Biochemist: Which surface of the target, an MH1 domain-containing protein from Digenea, does this nanobody cover?

Structural biologist: A patch of short strands and loops beside a helix, mixing charged and hydrophobic side chains. All structures and outcomes here are computed rather than measured, with binding judged from the modelled interface.

Biochemist: The target sequence is MLDVNARCSTSTEFNYPALNGSLGWKQGDEEGKWAQKAIETLVKKLKKRKGVLESLQYALTHPNEPSECVTIPRSLDGRIQVSHRKGFPHVIYCRVWRWPDLQTHHELRSVESCKVPFNSKEPEVCINPYHYMRIDYPGM

The starting nanobody, numbered sequentially rather than by an antibody scheme, is QVQLQESGGGLVQAGGSLRLSCAASGNTDSIDEMGWYRQAPGKEREFVAAILRGGDTSYADSVKGRFTISRDNAKNTVYLQMNSLKPEDTAVYYCASSSGKYWGQGTQVTVSS

In silico complex, binder last:
Amino acid sequence: MLDVNARCSTSTEFNYPALNGSLGWKQGDEEGKWAQKAIETLVKKLKKRKGVLESLQYALTHPNEPSECVTIPRSLDGRIQVSHRKGFPHVIYCRVWRWPDLQTHHELRSVESCKVPFNSKEPEVCINPYHYMRIDYPGM
Amino acid sequence: QVQLQESGGGLVQAGGSLRLSCAASGNTDSIDEMGWYRQAPGKEREFVAAILRGGDTSYADSVKGRFTISRDNAKNTVYLQMNSLKPEDTAVYYCASSSGKYWGQGTQVTVSS
Repeated sequence: MLDVNARCSTSTEFNYPALNGSLGWKQGDEEGKWAQKAIETLVKKLKKRKGVLESLQYALTHPNEPSECVTIPRSLDGRIQVSHRKGFPHVIYCRVWRWPDLQTHHELRSVESCKVPFNSKEPEVCINPYHYMRIDYPGM
Repeated sequence: QVQLQESGGGLVQAGGSLRLSCAASGNTDSIDEMGWYRQAPGKEREFVAAILRGGDTSYADSVKGRFTISRDNAKNTVYLQMNSLKPEDTAVYYCASSSGKYWGQGTQVTVSS
């Protein structure tokens, strides 16, 4: 794995600067390190697919416009591993880019236009954070 | 820092329609989404509908097909068009933003049979 903290020469930082802009994460703490690892994990999954990282960057920089699904393959249990933590990918990337204090998947609803939300039965799942909205969940 | 003001509630017969409005003022650039919750007497507050700045929407299953949420970004105002109203839609309707961080005072909707 490249040491992203030592240099700003990785293709991700030059070509997709919006991916490194997380709301609310403290620089250098354990949660910030985990968030950066989550971004690196996603970039590895997406970088060989034509146009997908560009679509993700567009969504992150244009929250006032509709955006396309950004998808990854669904694992057997629906979770992905980031460092030593497993979690649902839509929750992970909503935490990374929108709500660092997001606690549970029950706080999220998909937008109607999302074609492959987490609760679909499709082989892929959308992780575009703007295809989800955070709701007040009274069971908390 | 953000103030939300609802309007448009009232009494209507079953099968009728109402349109609620929610105007946002203050630091509105911090609002990710706006929407509606409702609470009937003796029940928990429940999600009704929400809309993002980009226009994407989500609806509770109980209102889908009958209610339509829309927004006017220039006026910082969100609308809830409620059609085919039923007595079970009777509730105080609250405008909310940013996952319930900001709340309005509520507007009563009463649907008589």

How do they meet?

Structural biologist: The binder's CDR2 lies across target Val111, Glu112 and Met133. Binder Glu33 in CDR1 forms a salt bridge with target Arg98, CDR3 touches target Arg134, and the framework meets target Arg109, Ile135 and Asp136.

Biochemist: What does R53Y do in CDR2?

Structural biologist: It comes out far behind the starting design in the prediction. Binder Arg53 rests against target Asn64, whereas the tyrosine mutant cannot be placed reliably. A rigid ring may suit that polar loop poorly, but this contact hardly explains so large a loss.

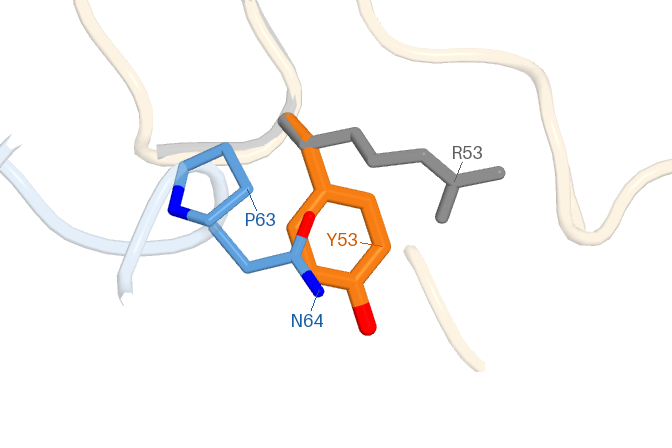
R53Y overlaid on the earlier pose near target Pro63 and Asn64, with the old side chain gray, the new one orange and target residues blue. These views use one predicted model apiece and draw its polar contacts as dashes; the discussion ignores those that don't recur across predictions.

Biochemist: And Y59R, further along CDR2?

Structural biologist: The prediction puts it far ahead, making it the incumbent, our best design so far. Binder Tyr59 lies against target Glu112 and hydrogen-bonds to it through the backbone. Arginine keeps that bond and adds a salt bridge, while binder Lys64 loses its own bridge to that glutamate. Arginine may be the better-placed partner for the negative charge.

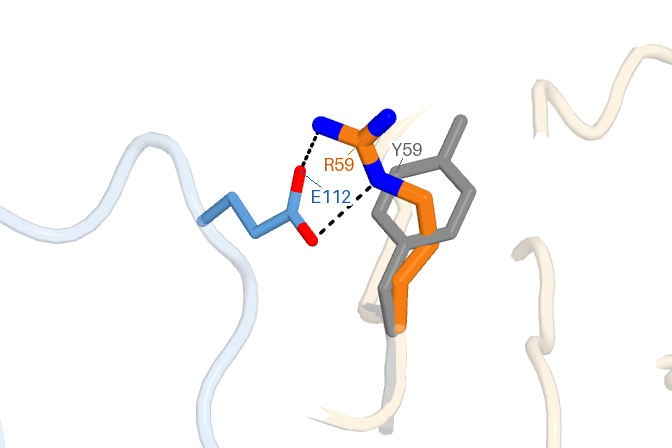
Y59R beside target Glu112.

Biochemist: What about D56G, in the same loop?

Structural biologist: It comes out ahead and joins Arg59 in the incumbent. Binder Asp56 contacts target Val111 and hydrogen-bonds to target Ser113, while glycine only grazes target Val111 and Met133. Lost contacts don't explain a gain. Perhaps removing a charge beside hydrophobic residues helps, or glycine lets the loop turn more easily.

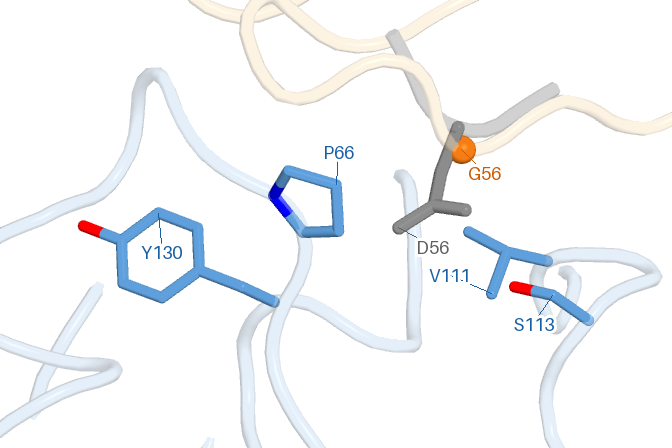
D56G with target Pro66, Val111, Ser113 and Tyr130.

Biochemist: How does D32H+S99H fare, in CDR1 and CDR3?

Structural biologist: This mutant also comes out ahead in the prediction, and both mutations carry forward. Binder Asp32's salt bridge with target Arg98 gives way to a histidine lying against target Pro63 and Tyr130. Binder Ser99 hydrogen-bonds to the backbone of target Arg134, and histidine still bonds to and rests against that residue. Binder Gly54 loses a backbone bond to target Pro63. The rings may add useful packing, but neither can take the credit alone.

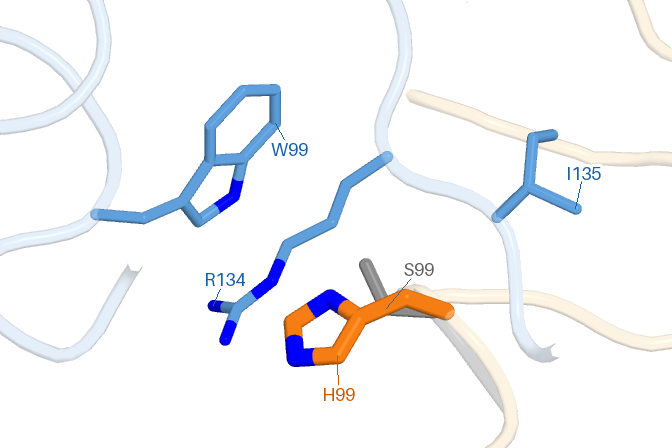
S99H near target Trp99, Arg134 and Ile135.

Biochemist: What happens with G100N in CDR3?

Structural biologist: It comes out level with the incumbent, so glycine stays. Binder Gly100 scarcely reaches target Asp136, whereas asparagine touches it and makes a hydrogen bond. The framework already engages that aspartate, so another polar partner may add little.

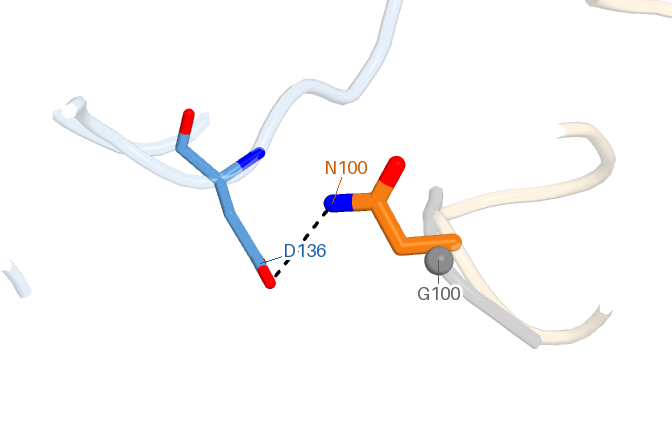
G100N beside target Asp136.

Biochemist: And S58I in CDR2?

Structural biologist: In the prediction it falls behind. Binder Ser58 hydrogen-bonds to target Arg109 and touches target Met133. Isoleucine gives up the bond and spreads across target Arg109, Ser110, Val111 and Met133. Contacts shift elsewhere too, with binder Phe47 leaving target Arg109 and binder Glu33 losing its bond to the backbone of target Arg134. I infer that the branched side chain crowds the interface.

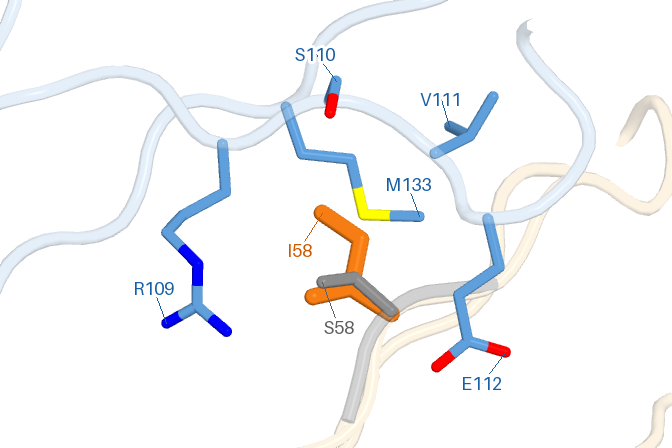
S58I among target Arg109, Ser110, Val111, Glu112 and Met133.

Biochemist: What does L52F do in that loop?

Structural biologist: It comes out behind the incumbent. Binder Leu52 sits on target Val111 and Met133, and phenylalanine additionally reaches target Tyr130 and Tyr132. But binder Tyr37 loses target Ile135, and binder Glu33 again loses its backbone partner. The site suits a hydrophobic group, yet a ring may be large enough to shift the binder.

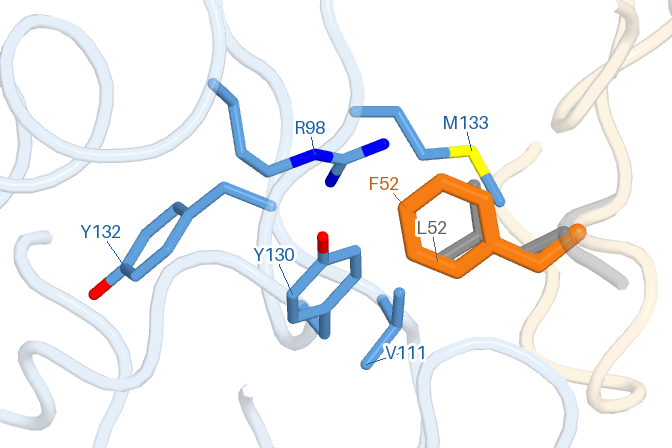
L52F with target Arg98, Val111, Tyr130, Tyr132 and Met133.

Biochemist: How about A50R, at the start of CDR2?

Structural biologist: That lands far behind in the prediction. Binder Ala50 puts its methyl group against target Met133, and with arginine no dependable arrangement of the complex emerges. There is probably too little room for a long side chain, and its charge would face a hydrophobic surface.

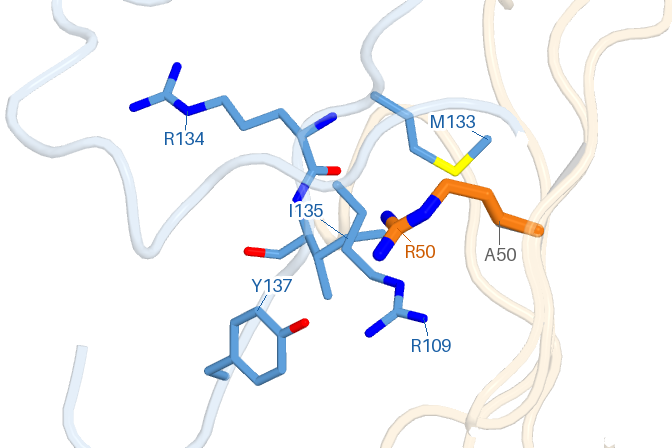
A50R overlaid on the earlier pose near target Arg109, Met133, Arg134, Ile135 and Tyr137.

Biochemist: And L52Y+S58L together?

Structural biologist: The pair comes out far behind. Binder Tyr52 keeps leucine's contacts, reaches target Tyr130 and Tyr132, and hydrogen-bonds to target Arg98 and the backbone of target Tyr132. Binder Leu58 trades serine's hydrogen bond for packing against target Arg109 and Ile135, while binder Phe47 and Arg59 lose their contacts with that arginine. The mutations can't be separated, but the result fits excess bulk around target Met133.

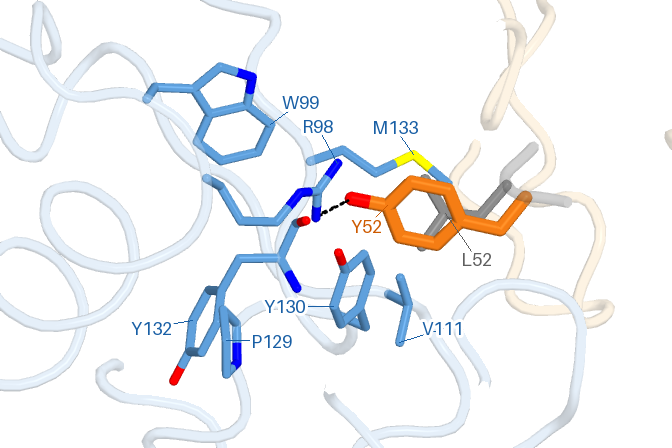
L52Y with target Arg98, Val111, Tyr130, Tyr132 and Met133.

Biochemist: What comes of A50W+H99Y?

Structural biologist: The prediction leaves it far behind the incumbent. Binder Ala50 touches target Met133 and binder His99 bonds to target Arg134, but the mutant's position is too uncertain to read new contacts. I suspect tryptophan overfills the alanine's space, though tyrosine may contribute.

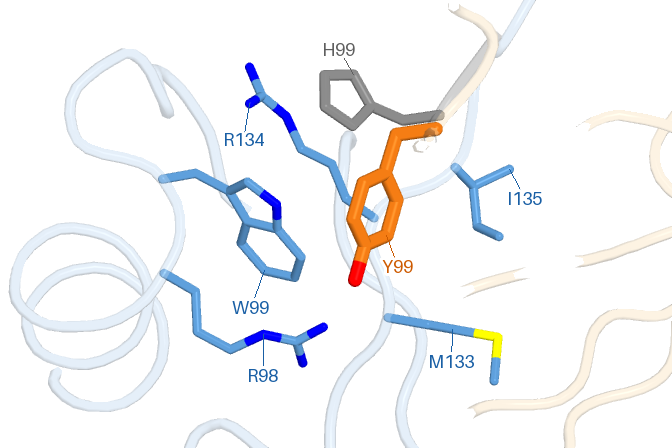
H99Y overlaid on the earlier pose near target Arg98, Trp99, Met133, Arg134 and Ile135.

Biochemist: What about A50R+R53F?

Structural biologist: It comes out far behind, with no trustworthy placement to compare against binder Ala50 on target Met133 and binder Arg53 on target Asn64. A50R is similarly costly alone, so this says little about phenylalanine.

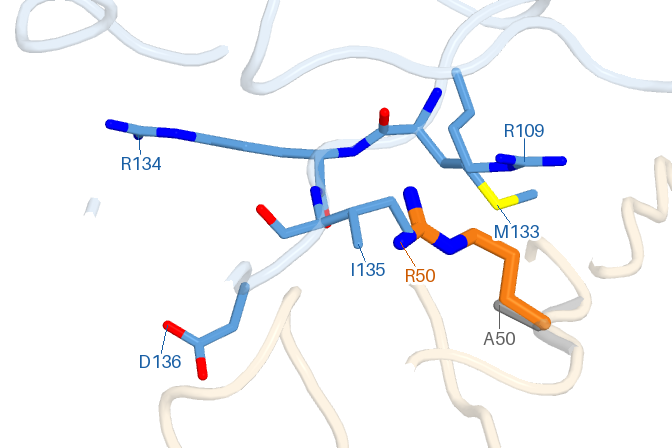
A50R overlaid on the earlier pose with target Arg109, Met133, Arg134, Ile135 and Asp136.

Biochemist: How does H32N+R59Y compare?

Structural biologist: It comes out about even in the prediction, and the incumbent stands. Binder Asn32 only brushes target Pro63 and Tyr130, where histidine rests against them. Binder Tyr59 keeps the backbone bonds to target Arg109 and Glu112 but gives up the salt bridge, and binder Lys64 resumes its pairing with that glutamate. Lysine may compensate, or the mutations may offset each other. Arginine's large earlier advantage therefore seems to depend on context.

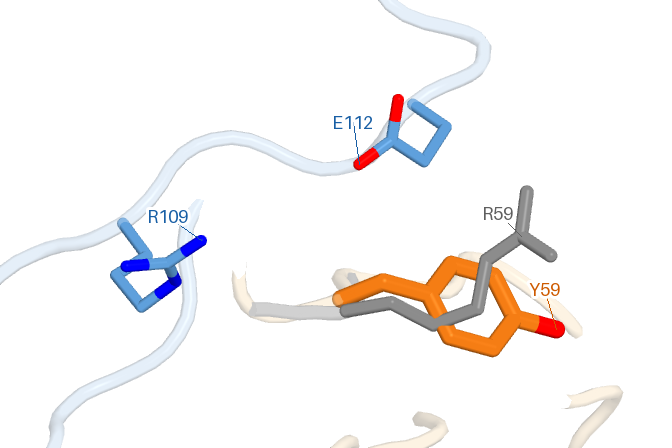
R59Y beside target Arg109 and Glu112.

Biochemist: And G56H+R59G, both in CDR2?

Structural biologist: This mutant finishes far behind. In the incumbent, binder Gly56 skims target Val111 and Met133 while binder Arg59 pairs with target Glu112, but the mutant has no reliable docking. Histidine might crowd the turn, and glycine might loosen the neighboring strand while removing the salt bridge. Either could be responsible.

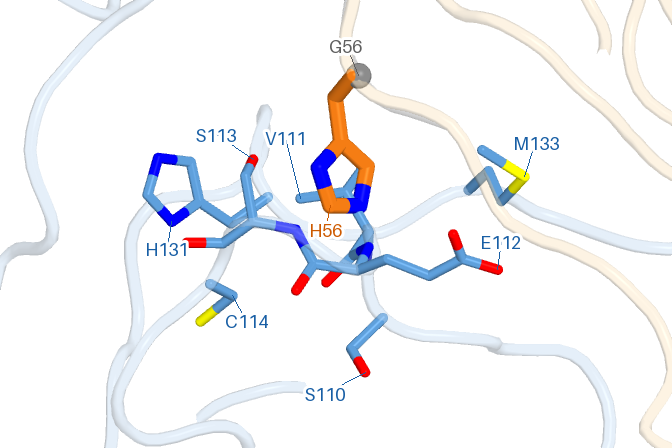
G56H overlaid on the earlier pose near target Val111, Glu112, Ser113, His131 and Met133.

Biochemist: What does R53K+S58I give?

Structural biologist: Behind is where it comes out in the prediction. Binder Lys53 touches target Asn64 as arginine does. Binder Ile58 again replaces the hydrogen bond to target Arg109 with packing, and binder His32 loses target Tyr130. S58I also trails on its own, so lysine may be tolerated, though it isn't tested alone.

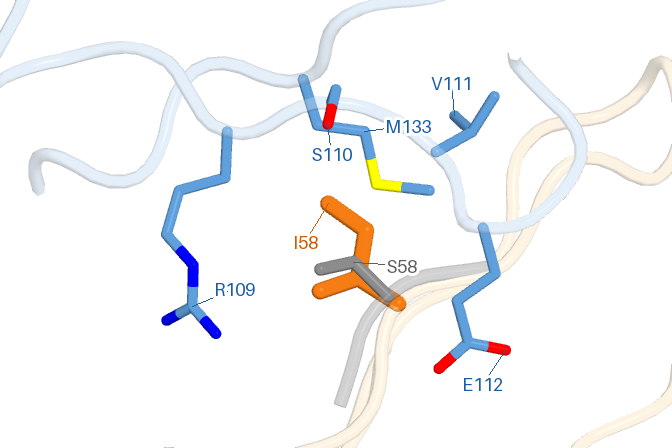
S58I with target Arg109, Ser110, Val111, Glu112 and Met133.

Biochemist: How about T57L in CDR2?

Structural biologist: It comes out level, so threonine stays. Binder Thr57 and Leu57 make the same backbone-to-backbone hydrogen bond with target Glu112, which may be why the side chain matters little, despite leucine's added packing there. Binder Glu33 loses its bond to target Arg134 here too, so that loss alone is unlikely to explain the earlier setbacks.

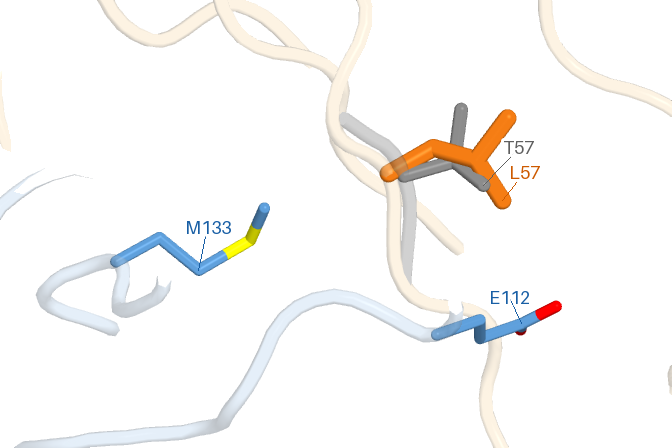
T57L near target Glu112 and Met133.

Biochemist: And S58G?

Structural biologist: The prediction has it about even, and the incumbent is retained. Glycine drops binder Ser58's hydrogen bond to target Arg109 and makes only faint contact with target Arg109, Glu112 and Met133, while binder Thr57 gains a bond to that glutamate. Serine's bond looks dispensable, which points to bulk as isoleucine's problem.

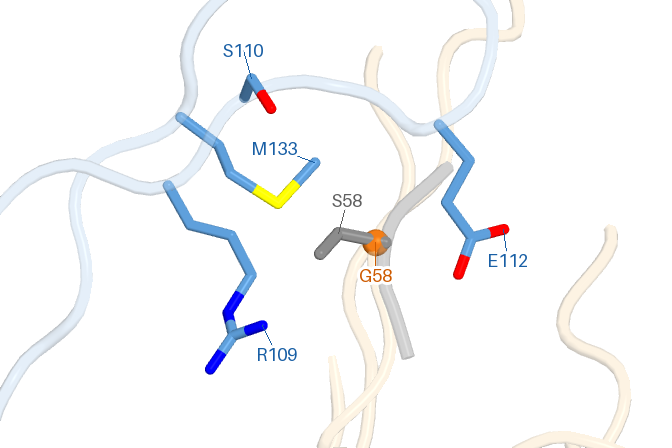
S58G with target Arg109, Ser110, Glu112 and Met133.

Biochemist: Which design is best overall?

Structural biologist: The one carrying D32H+D56G+Y59R+S99H. It comes out far ahead of the start in predicted binding, with a confidently modelled interface.

Its sequence is QVQLQESGGGLVQAGGSLRLSCAASGNTDSIHEMGWYRQAPGKEREFVAAILRGGGTSRADSVKGRFTISRDNAKNTVYLQMNSLKPEDTAVYYCASSHGKYWGQGTQVTVSS

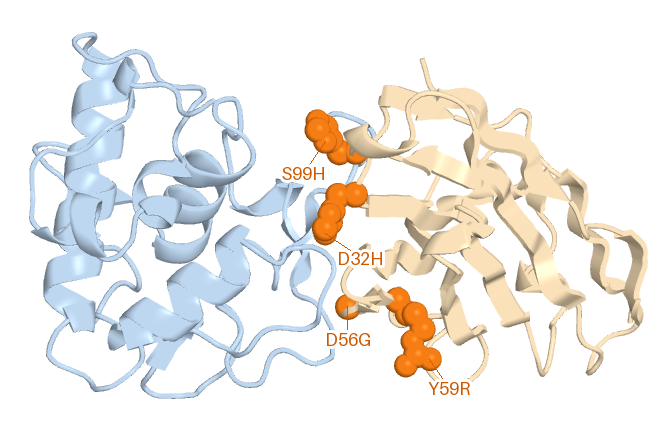
The final complex, with the target pale blue, the binder pale orange and side chains that differ from the start as orange spheres.

Biochemist: So what does this target want from a binder?

Structural biologist: The predictions favor a close-fitting CDR2 over target Val111 and Met133. On the binder, that means alanine at 50, a medium-sized hydrophobic leucine at 52, glycine at 56, and serine or glycine at 58. Target Glu112 is well served by backbone bonds from binder positions 57, where threonine or leucine will do, and 59, plus a positive partner. Arg59 supplies that charge, though binder Lys64 may substitute.

Around this core, the predictions favor binder Arg53 against target Asn64, and the histidines at 32 and 99 as a pair, meeting target Pro63, Tyr130 and Arg134. Binder Glu33 and Arg45 form salt bridges with target Arg98 and Asp136, and binder Tyr37 and Phe47 lie against target Ile135, though none of these is varied.

They disfavor large side chains at binder positions 50 and 58, aromatic rings at 52, and tyrosine at 53. Above all, avoid adding bulk around target Met133, where extra contacts repeatedly accompany weaker predicted binding.